# Nanobody changes against a Nocardia MoaF-related protein

The target is a MoaF-related domain-containing protein from Nocardia.

Target sequence: MTDAALPRPAAGWSARLYSTEERGSSMALRVFGSRFLAYMDDYVAALGYESEFRLTITVLEGADAGRRETVEIAMVELRPGLFFNTWRERCGTVVMQIADFPNGVVRAVFVPAGGEAVIRSGTLRLLGTDRDD

Starting nanobody, numbered sequentially: QVQLQESGGGLVQPGGSLRLSCAASGLISSKDMSSWYRQAPGKERELVATTIPEIGRTQYADSVKGRFTISRDNAKNTVSLQMNSLKPEDTAVYYCNLRRFRGTRDDNYWGQGTQVTVSS

The two are predicted to dock like this:
């Protein structure tokens, strides 16, 4: 029989995307090589997941609009398409992010150096992929 | 590669207006992030206005809201900044910036800057 009904094998975080026909139950996105718009409570950012360890942040709206930086990200796939991610920003802020890419939902805790943790929630929308270049 | 050329700077009295223009040497896409930055002597460069037409986002620094308007003319490949009710604290070199998102890669282009001086 075919194995078309099953998810593709995970190869760490380089998992292949599922076909669009699986959108209703789950959509596996190619996170690496993709840029997402994160619409958070008080800001909007473009998040480019360049690789399993490289994330580029561009703030589009909010107090830090215009800020762009590339960080080393640690990514753990908790289940297909659901990630627990962490990174440290240049200003010293530590970010802990739960990203549910198939459902377009994100939660994050921001822990500034010498400040109180802030919890933000939002949505994710695919902006583009390296493959579509 | 895109080259950006600003124009429209100059000396103006407080309360006056200026319109800055930024001409691009290539096509500007609706997915491109167009911005104006400014830098006063001894200060860090700061964002003044930004727009990404594809997602319908336009933002202004608090200090210029209601006075400045960013706009794009795709037919002319230009980005403009209309500056009204100018104040001495608006004195700075103004820079045009275009950031093009291509997957996870960015192409980032800067103009050379144009001086705006608001003085009696």
């Amino acid at each position: 029989m075919t194995d078309a009904a099953l998810p593709r094998p995970a190869a760490g975080w380089s998992a292949r995307l599922y076909s669009t026909e699986e959108r209703g139950s789950s959509m596996a996105l190619r996170v690496f090589g993709s840029r997402f718009l994160a619409y958070m409570d008080d800001y909007v950012a473009a998040l480019g997941y360049e690789s399993e360890f490289r994330l580029t942040i561009t703030v589009l709206e909010g107090a830090d609009a215009g800020r762009r930086e590339t960080v080393e990200i640690a990514m753990v796939e908790l289940r297909p398409g659901l990630f627990f991610n962490t990174w440290r920003e240049r200003c010293g802020t530590v970010v802990m992010q739960i990203a549910d890419f198939p459902n377009g939902v994100v939660r994050a805790v921001f822990v500034p150096a010498g400040g109180e943790a802030v919890i933000r929630s939002g949505t994710l929308r695919l902006l583009g992929t390296d493959r579509d270049d | 590669q895109v080259q950006l050329q600003e124009s429209g700077g100059g000396l103006v009295q407080p309360g006056g207006s200026l319109r800055l223009s930024c001409a691009a040497s290539g096509l500007i896409s609706s997915k491109d992030m167009s911005s104006w930055y400014r830098q006063a002597p001894g200060k860090e460069r700061e964002l003044v206005a930004t727009t990404i037409p594809e997602i319908g986002r336009t933002q202004y620094a608090d200090s210029v809201k209601g006075r400045f308007t960013i706009s794009r003319d795709n037919a002319k490949n230009t980005v403009s900044l209309q500056m009204n009710s100018l104040k001495p604290e608006d004195t700075a070199v103004y820079y045009c910036n275009l950031r093009r998102f291509r997957g996870t890669r960015d192409d980032n282009y800067w103009g050379q800057g144009t001086q705006v001086t608001v003085s009696s």

All structures and binding effects here come from computation rather than experiment.

## Trial 1

R99I+R105D changed two CDR3 arginines. Arg99 sat near the like charge of target Arg68, and Arg105 hydrogen-bonded through its backbone to target Arg35. Together, the changes appeared to strongly disfavor predicted binding relative to the parent sequence. The variant had no reliable placement, and the old contacts did not explain why.

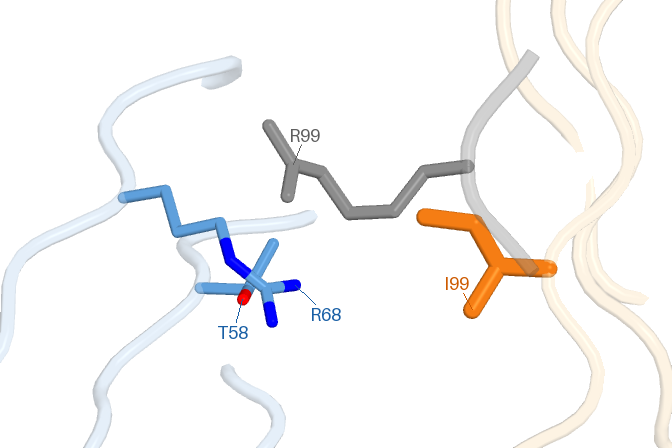
R99I is shown near target Thr58 and Arg68, with the old side chain gray, the new one orange and target residues blue. In every panel, a dashed line is a polar contact in that particular model; the text follows the consensus of the predictions, so the two can differ.

## Trial 2

In I52F+F101Y+R105T, Ile52 in CDR2 had touched target Leu60, Phe101 in CDR3 had rested against target Arg35, Thr58 and Leu127, and Arg105 had made its backbone bond. Carrying these changes, the binder was predicted to bind far worse. No dependable complex emerged. Possibly the added hydroxyl at 101 fitted poorly, or Arg105 had helped shape the loop.

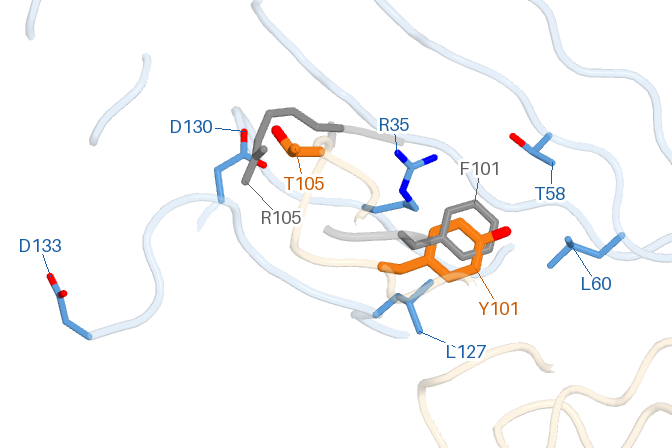
F101Y and R105T are shown with target Arg35, Thr58, Leu60 and Leu127.

## Trial 3

I52F+Q59N altered CDR2, where Ile52 touched target Leu60, and Gln59 met target Glu61 and hydrogen-bonded to the backbone of Gly62. The pair made the binder stickier in the prediction, and this became the parent sequence.

Phe52 now spanned target Leu60 and Leu127, binder Glu54 also reached Leu127, and Asn59 bonded to the Leu60 backbone. The larger ring plausibly covered this hydrophobic patch better, though Asn59 may have contributed.

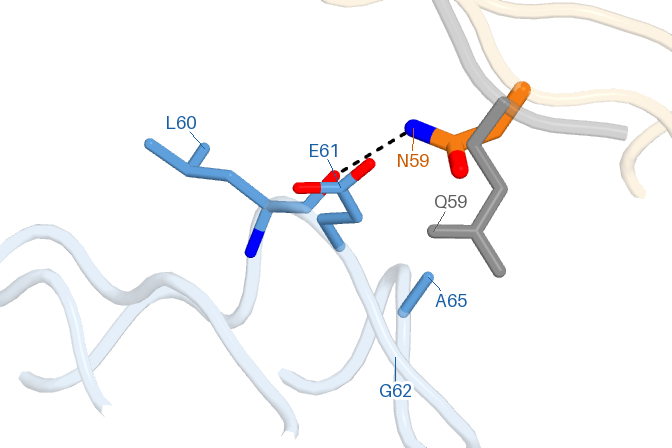
Q59N is shown with target Leu60, Glu61, Gly62 and Ala65.

## Trial 4

R102K+T104D changed CDR3. Arg102 only grazed target Asp130 and Asp133, whereas Thr104 nestled among target Gly33, Ser34, Gly48, Glu50 and Asp130, hydrogen-bonding to Asp130 and, through its backbone, Arg35. The pair greatly hurt predicted binding and left the placement uncertain. This snug, acid-lined site may suit threonine's size and neutral hydroxyl particularly well.

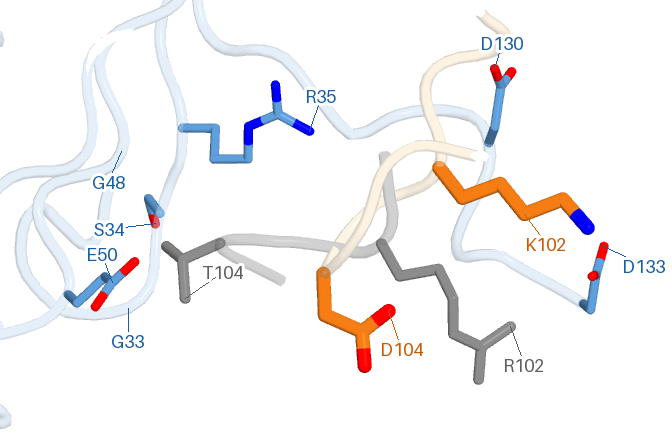
T104D and R102K are shown with target Gly33, Arg35, Glu50, Asp130 and Asp133.

## Trial 5

R57N+D106Y replaced Arg57 in CDR2, salt-bridged to target Glu61, and Asp106 in CDR3, salt-bridged to target Arg35 and Arg68. The modelled interaction lost much of its strength against the parent sequence, with no convincing arrangement. Neither new residue could form those bridges, and tyrosine may have been too bulky between the arginines.

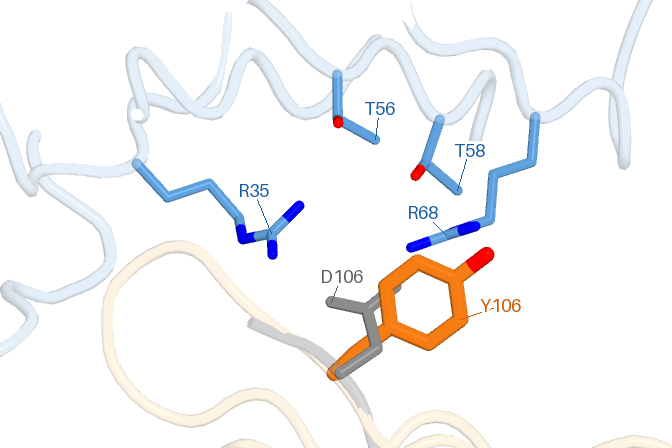
D106Y is overlaid on the parent's pose beside target Arg35, Thr58 and Arg68.

## Trial 6

E54Y+R57Y+F101V replaced Glu54, which paired with target Arg125 and touched Leu127, along with Arg57 at target Glu61 and Phe101 at target Arg35, Thr58 and Leu127. Predicted binding was greatly weakened, and the binder found no reliable position. Losing charge pairs while shrinking a central hydrophobic side chain probably removed too much at once.

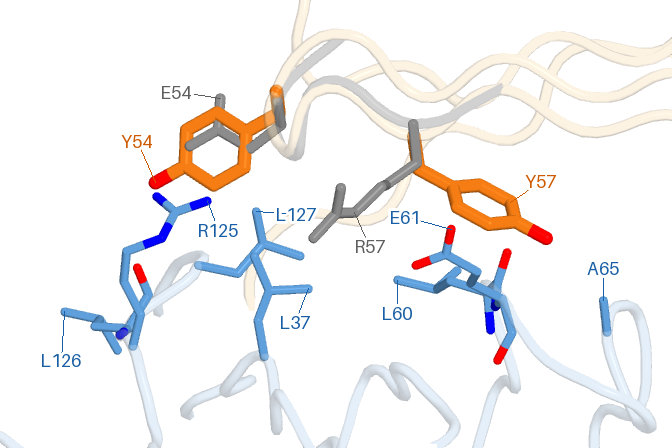
R57Y and E54Y are overlaid on the parent's pose near target Glu61, Arg125 and Leu127.

## Trial 7

In I55T+G103E, Ile55 in CDR2 had lain against target Leu37, Tyr39 and Leu60, and Gly103 in CDR3 had made a backbone hydrogen bond to target Arg35. Together, the changes appeared very unfavorable for predicted binding, giving no trustworthy complex. Threonine offered less hydrophobic surface, and position 103 may have had no room for a side chain.

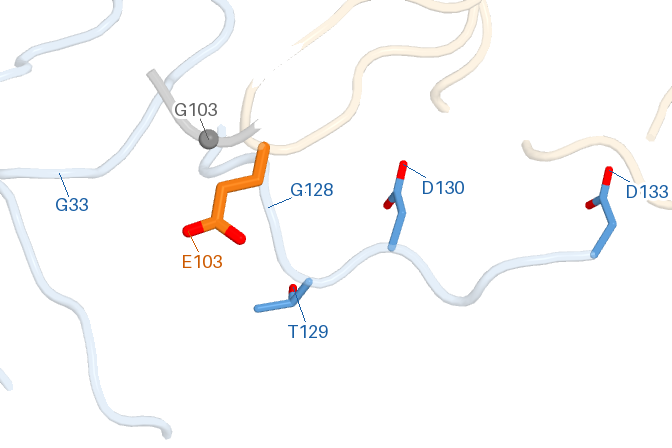
G103E is shown with target Gly33, Gly128, Asp130 and Asp133.

## Trial 8

F52I+D106E reverted Phe52, which spanned target Leu60 and Leu127, and lengthened Asp106, which bridged target Arg35 and Arg68. With these changes, the binder was expected to bind far worse than the parent sequence.

Glu106 kept both bridges and added a hydrogen bond to target Thr58. Ile52, however, reached only Leu60, and binder Glu54 lost target Arg125 and Leu127. Echoing trial 3, this suggested that Phe52 helped seat CDR2, although a cost from Glu106 could not be excluded.

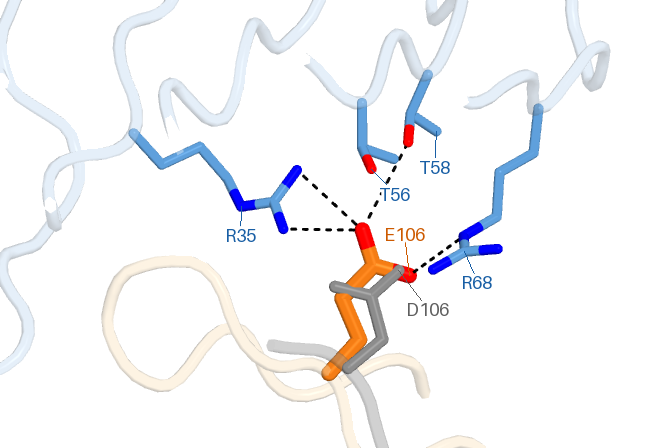
D106E is shown with target Arg35, Thr56, Thr58 and Arg68.

## Trial 9

R99Y+F101W+T104D changed Arg99 near target Arg68, Phe101 against target Arg35, Thr58 and Leu127, and Thr104 beside target Glu50 and Asp130. These rendered the binder much less sticky in the prediction, and its placement was doubtful. T104D had also featured in trial 4, making it a suspect, but tryptophan may have overfilled the space at 101.

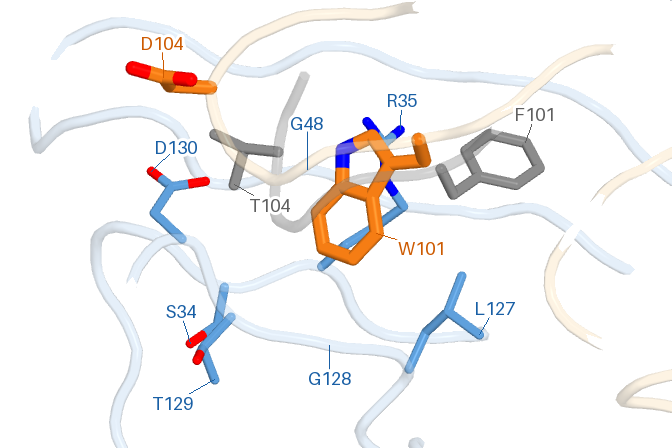
F101W and T104D are overlaid on the parent's pose near target Arg35, Leu127 and Asp130.

## Trial 10

N59Y+G103H replaced Asn59, bonded to the backbone of target Leu60, and Gly103, bonded through its own backbone to target Arg35. The pair severely hurt computed binding, leaving no credible complex. As in trial 7, the loop may have needed glycine's compactness, though tyrosine at 59 could also have interfered.

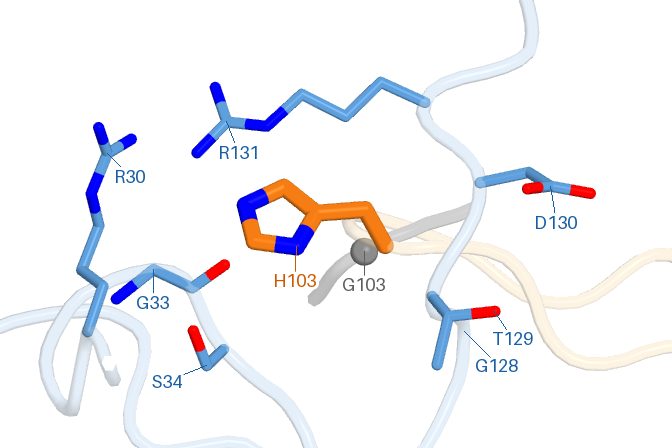
G103H is shown with target Gly33, Ser34, Gly128 and Asp130.

## Trial 11

In M33L+N59K+D106Q, Met33 in CDR1 had touched target Leu60, Asn59 had bonded to that residue's backbone, and Asp106 had bridged target Arg35 and Arg68. The predicted interaction was far weaker than the parent sequence's. Without a dependable model, the cause remained unclear.

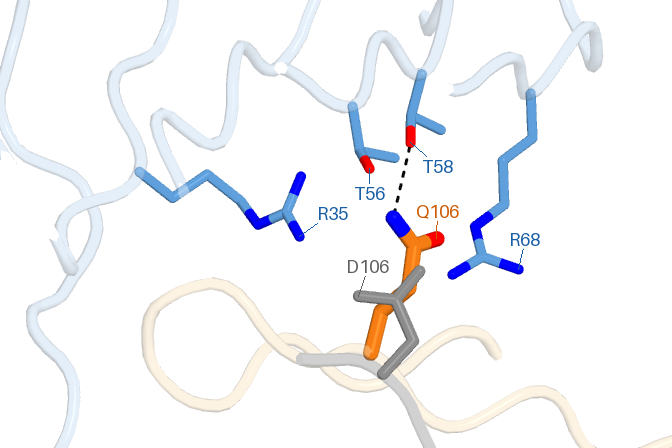
D106Q is shown with target Arg35, Thr56, Thr58 and Arg68.

## Trial 12

M33F+N108D replaced Met33, against target Leu60, and Asn108 in CDR3, which had no persistent target contact. Predicted binding improved, and this variant became the parent sequence.

Phe33 stayed on Leu60, while Asp108 made no steady contact. Elsewhere, binder Asn59 reached target Ala65 and binder Arg99 lay against target Arg68. A rigid ring may have covered the leucine better, or the added negative charge may have offset the crowded arginines.

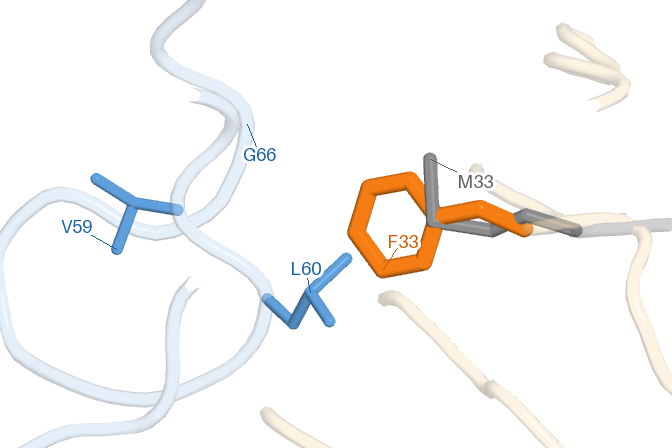
M33F is shown with target Val59, Leu60 and Gly66.

## Trial 13

R57T+T58V changed Arg57, salt-bridged to target Glu61, and neighboring binder Thr58, which made no lasting contact. Together, they appeared roughly neutral for predicted binding, so the parent sequence was kept.

Thr57 still touched Glu61 without the bridge, and Val58 remained uninvolved. Binder Ile55 lost target Leu37, and binder Gly103 lost a backbone bond to target Asp133. The Glu61 bridge thus seemed dispensable, pointing toward other causes in trials 5 and 6.

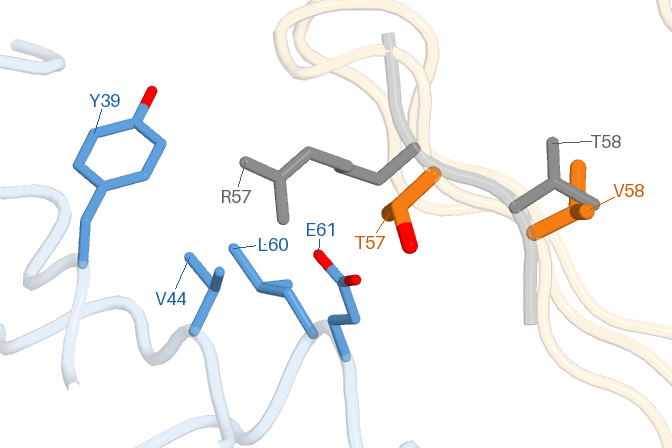
R57T and T58V are shown with target Tyr39, Val44, Leu60 and Glu61.

## Trial 14

K31Y+E54W+T104Y introduced aromatics. Lys31 in CDR1 had touched target Leu127 and bonded to its backbone, Glu54 had engaged target Arg125 and Leu127, and Thr104 had occupied its site by target Asp130. Carrying these, the binder was predicted to bind far worse, with no reliable placement. Large rings probably could not reproduce those polar contacts, especially in the tight space at 104.

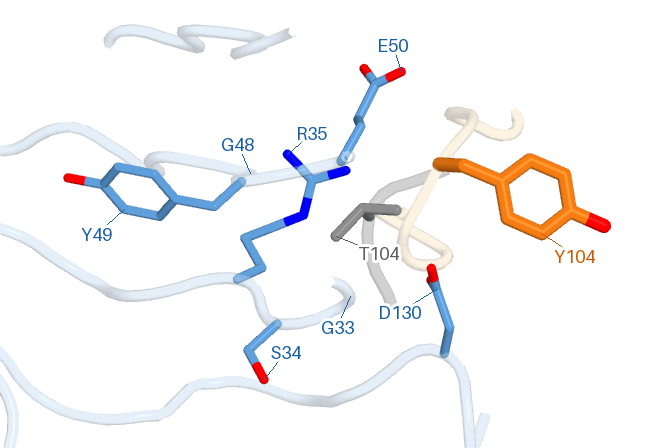
T104Y is overlaid on the parent's pose among target Gly33, Ser34, Gly48, Glu50 and Asp130.

## Trial 15

In P53L+R99I+D106Q, Pro53 in CDR2 had no steady contact. Arg99 had bonded to the backbone of target Gly66 while pressed against Arg68, and Asp106 had bridged target Arg35 and Arg68. The changes made the binder stickier in the prediction and were carried forward.

Leu53 stayed uninvolved, Ile99 lay against Arg68, and Gln106 hydrogen-bonded to target Arg35 and Thr58. Binder Tyr37 and Asn97 gained hydrogen bonds to Arg68, and binder Thr104 reached target Tyr49, although binder Ile55 lost hydrophobic contacts.

Removing the like charge plausibly let Arg68 settle among polar partners. R99I and D106Q had appeared in the much weaker variants of trials 1 and 11, so either their companions were responsible there or their effects depended on context.

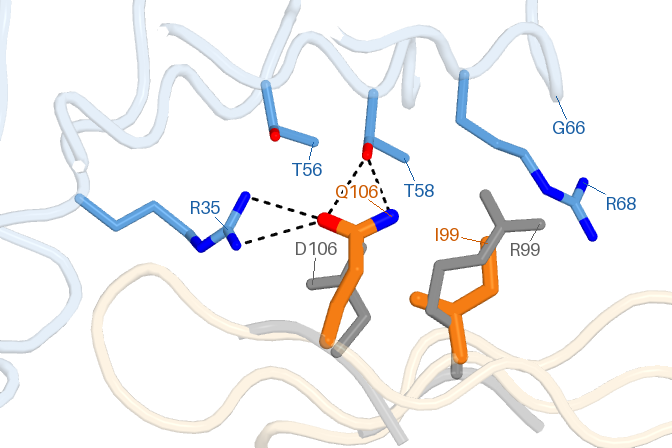
D106Q and R99I are shown with target Arg35, Thr58, Gly66 and Arg68.

## Trial 16

K31R+D108P changed Lys31, at target Leu127, and Asp108, which by now formed a salt bridge with target Arg68. The pair greatly hurt predicted binding.

Arg31 kept the Leu127 contacts and added a bridge to target Asp133. Pro108 made no steady contact, binder Tyr37 lost Arg68, and binder Gln106 lost its bond to target Arg35. Disruption around Arg68 probably outweighed the new bridge.

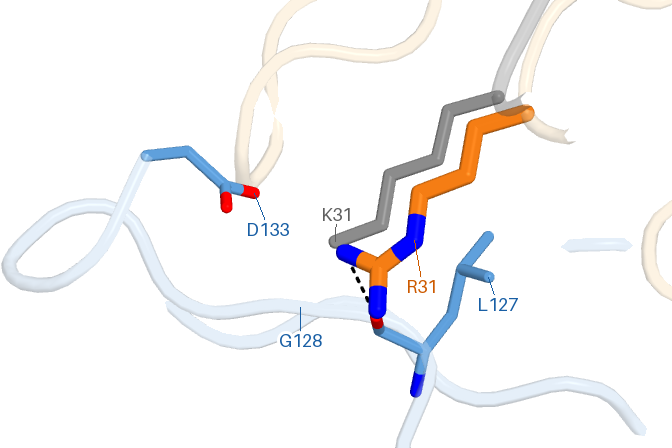
K31R is shown with target Leu127, Gly128 and Asp133.

## Trial 17

I55F+D108S replaced Ile55, now only brushing target Leu37, Tyr39, Val44 and Arg125, and Asp108, paired with target Arg68. The modelled interaction fell far below the parent sequence's strength.

Phe55 contacted target Leu37, Arg125 and Leu127, and binder Phe52 reached Leu37. However, Ser108 did not hold Arg68, binder Tyr37 lost it again, binder Glu54 lost its Arg125 bridge, and binder Lys31 lost its Leu127 backbone bond. The ring may have displaced its neighbors, while the repeated loss at Arg68 suggested that Asp108 anchored that network.

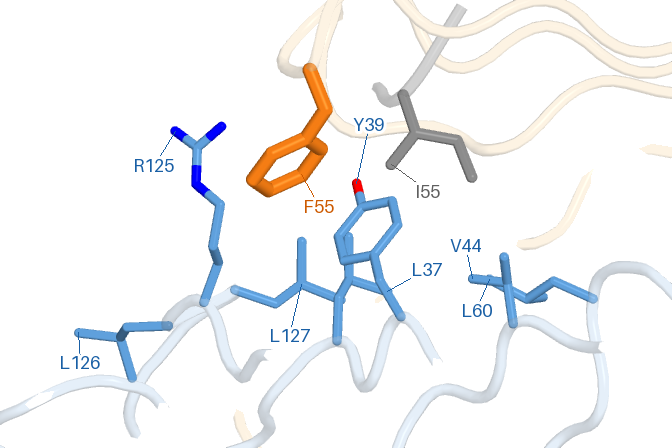
I55F is shown with target Leu37, Tyr39, Arg125 and Leu127.

## What the predictions favor

The best design came from trial 15 and carried M33F+I52F+P53L+Q59N+R99I+D106Q+N108D. Its interface was confidently modelled, and it was predicted to bind far better than the starting nanobody.

Final sequence: QVQLQESGGGLVQPGGSLRLSCAASGLISSKDFSSWYRQAPGKERELVATTFLEIGRTNYADSVKGRFTISRDNAKNTVSLQMNSLKPEDTAVYYCNLIRFRGTRQDDYWGQGTQVTVSS

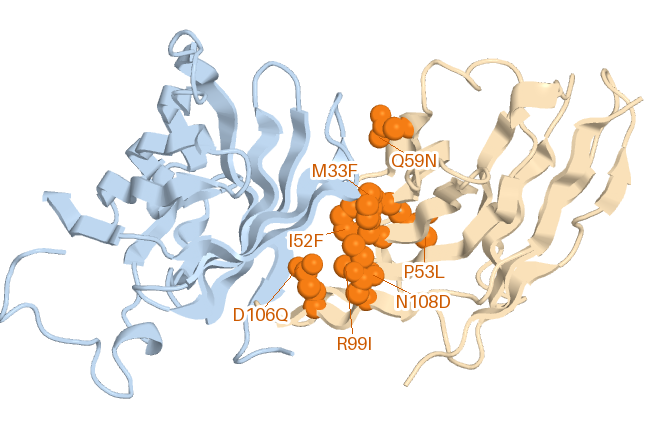
The final complex is shown with the target pale blue, the binder pale orange and side chains differing from the start as orange spheres.

Because changes always came in groups, individual preferences remain inferences. The predictions favored covering target Leu60 and Leu127 with phenylalanines at binder positions 33, 52 and 101, flanked by Lys31 at the Leu127 backbone and Glu54 at target Arg125. In CDR3, they favored Gly103, Thr104 and Arg105 holding target Arg35 through their backbones, with Thr104 bonded to target Asp130 and polar Gln106 reaching target Arg35 and Thr58.

Target Arg68 seemed best served by uncharged Ile99, hydrogen bonds from binder Tyr37 and Asn97, and acidic Asp108, whereas binder position 57 tolerated losing its charge. The predictions argued against side chains at 103, acidic or bulky residues at 104, replacing Phe101 or Arg105, and adding contacts at the expense of the polar network around target Arg68.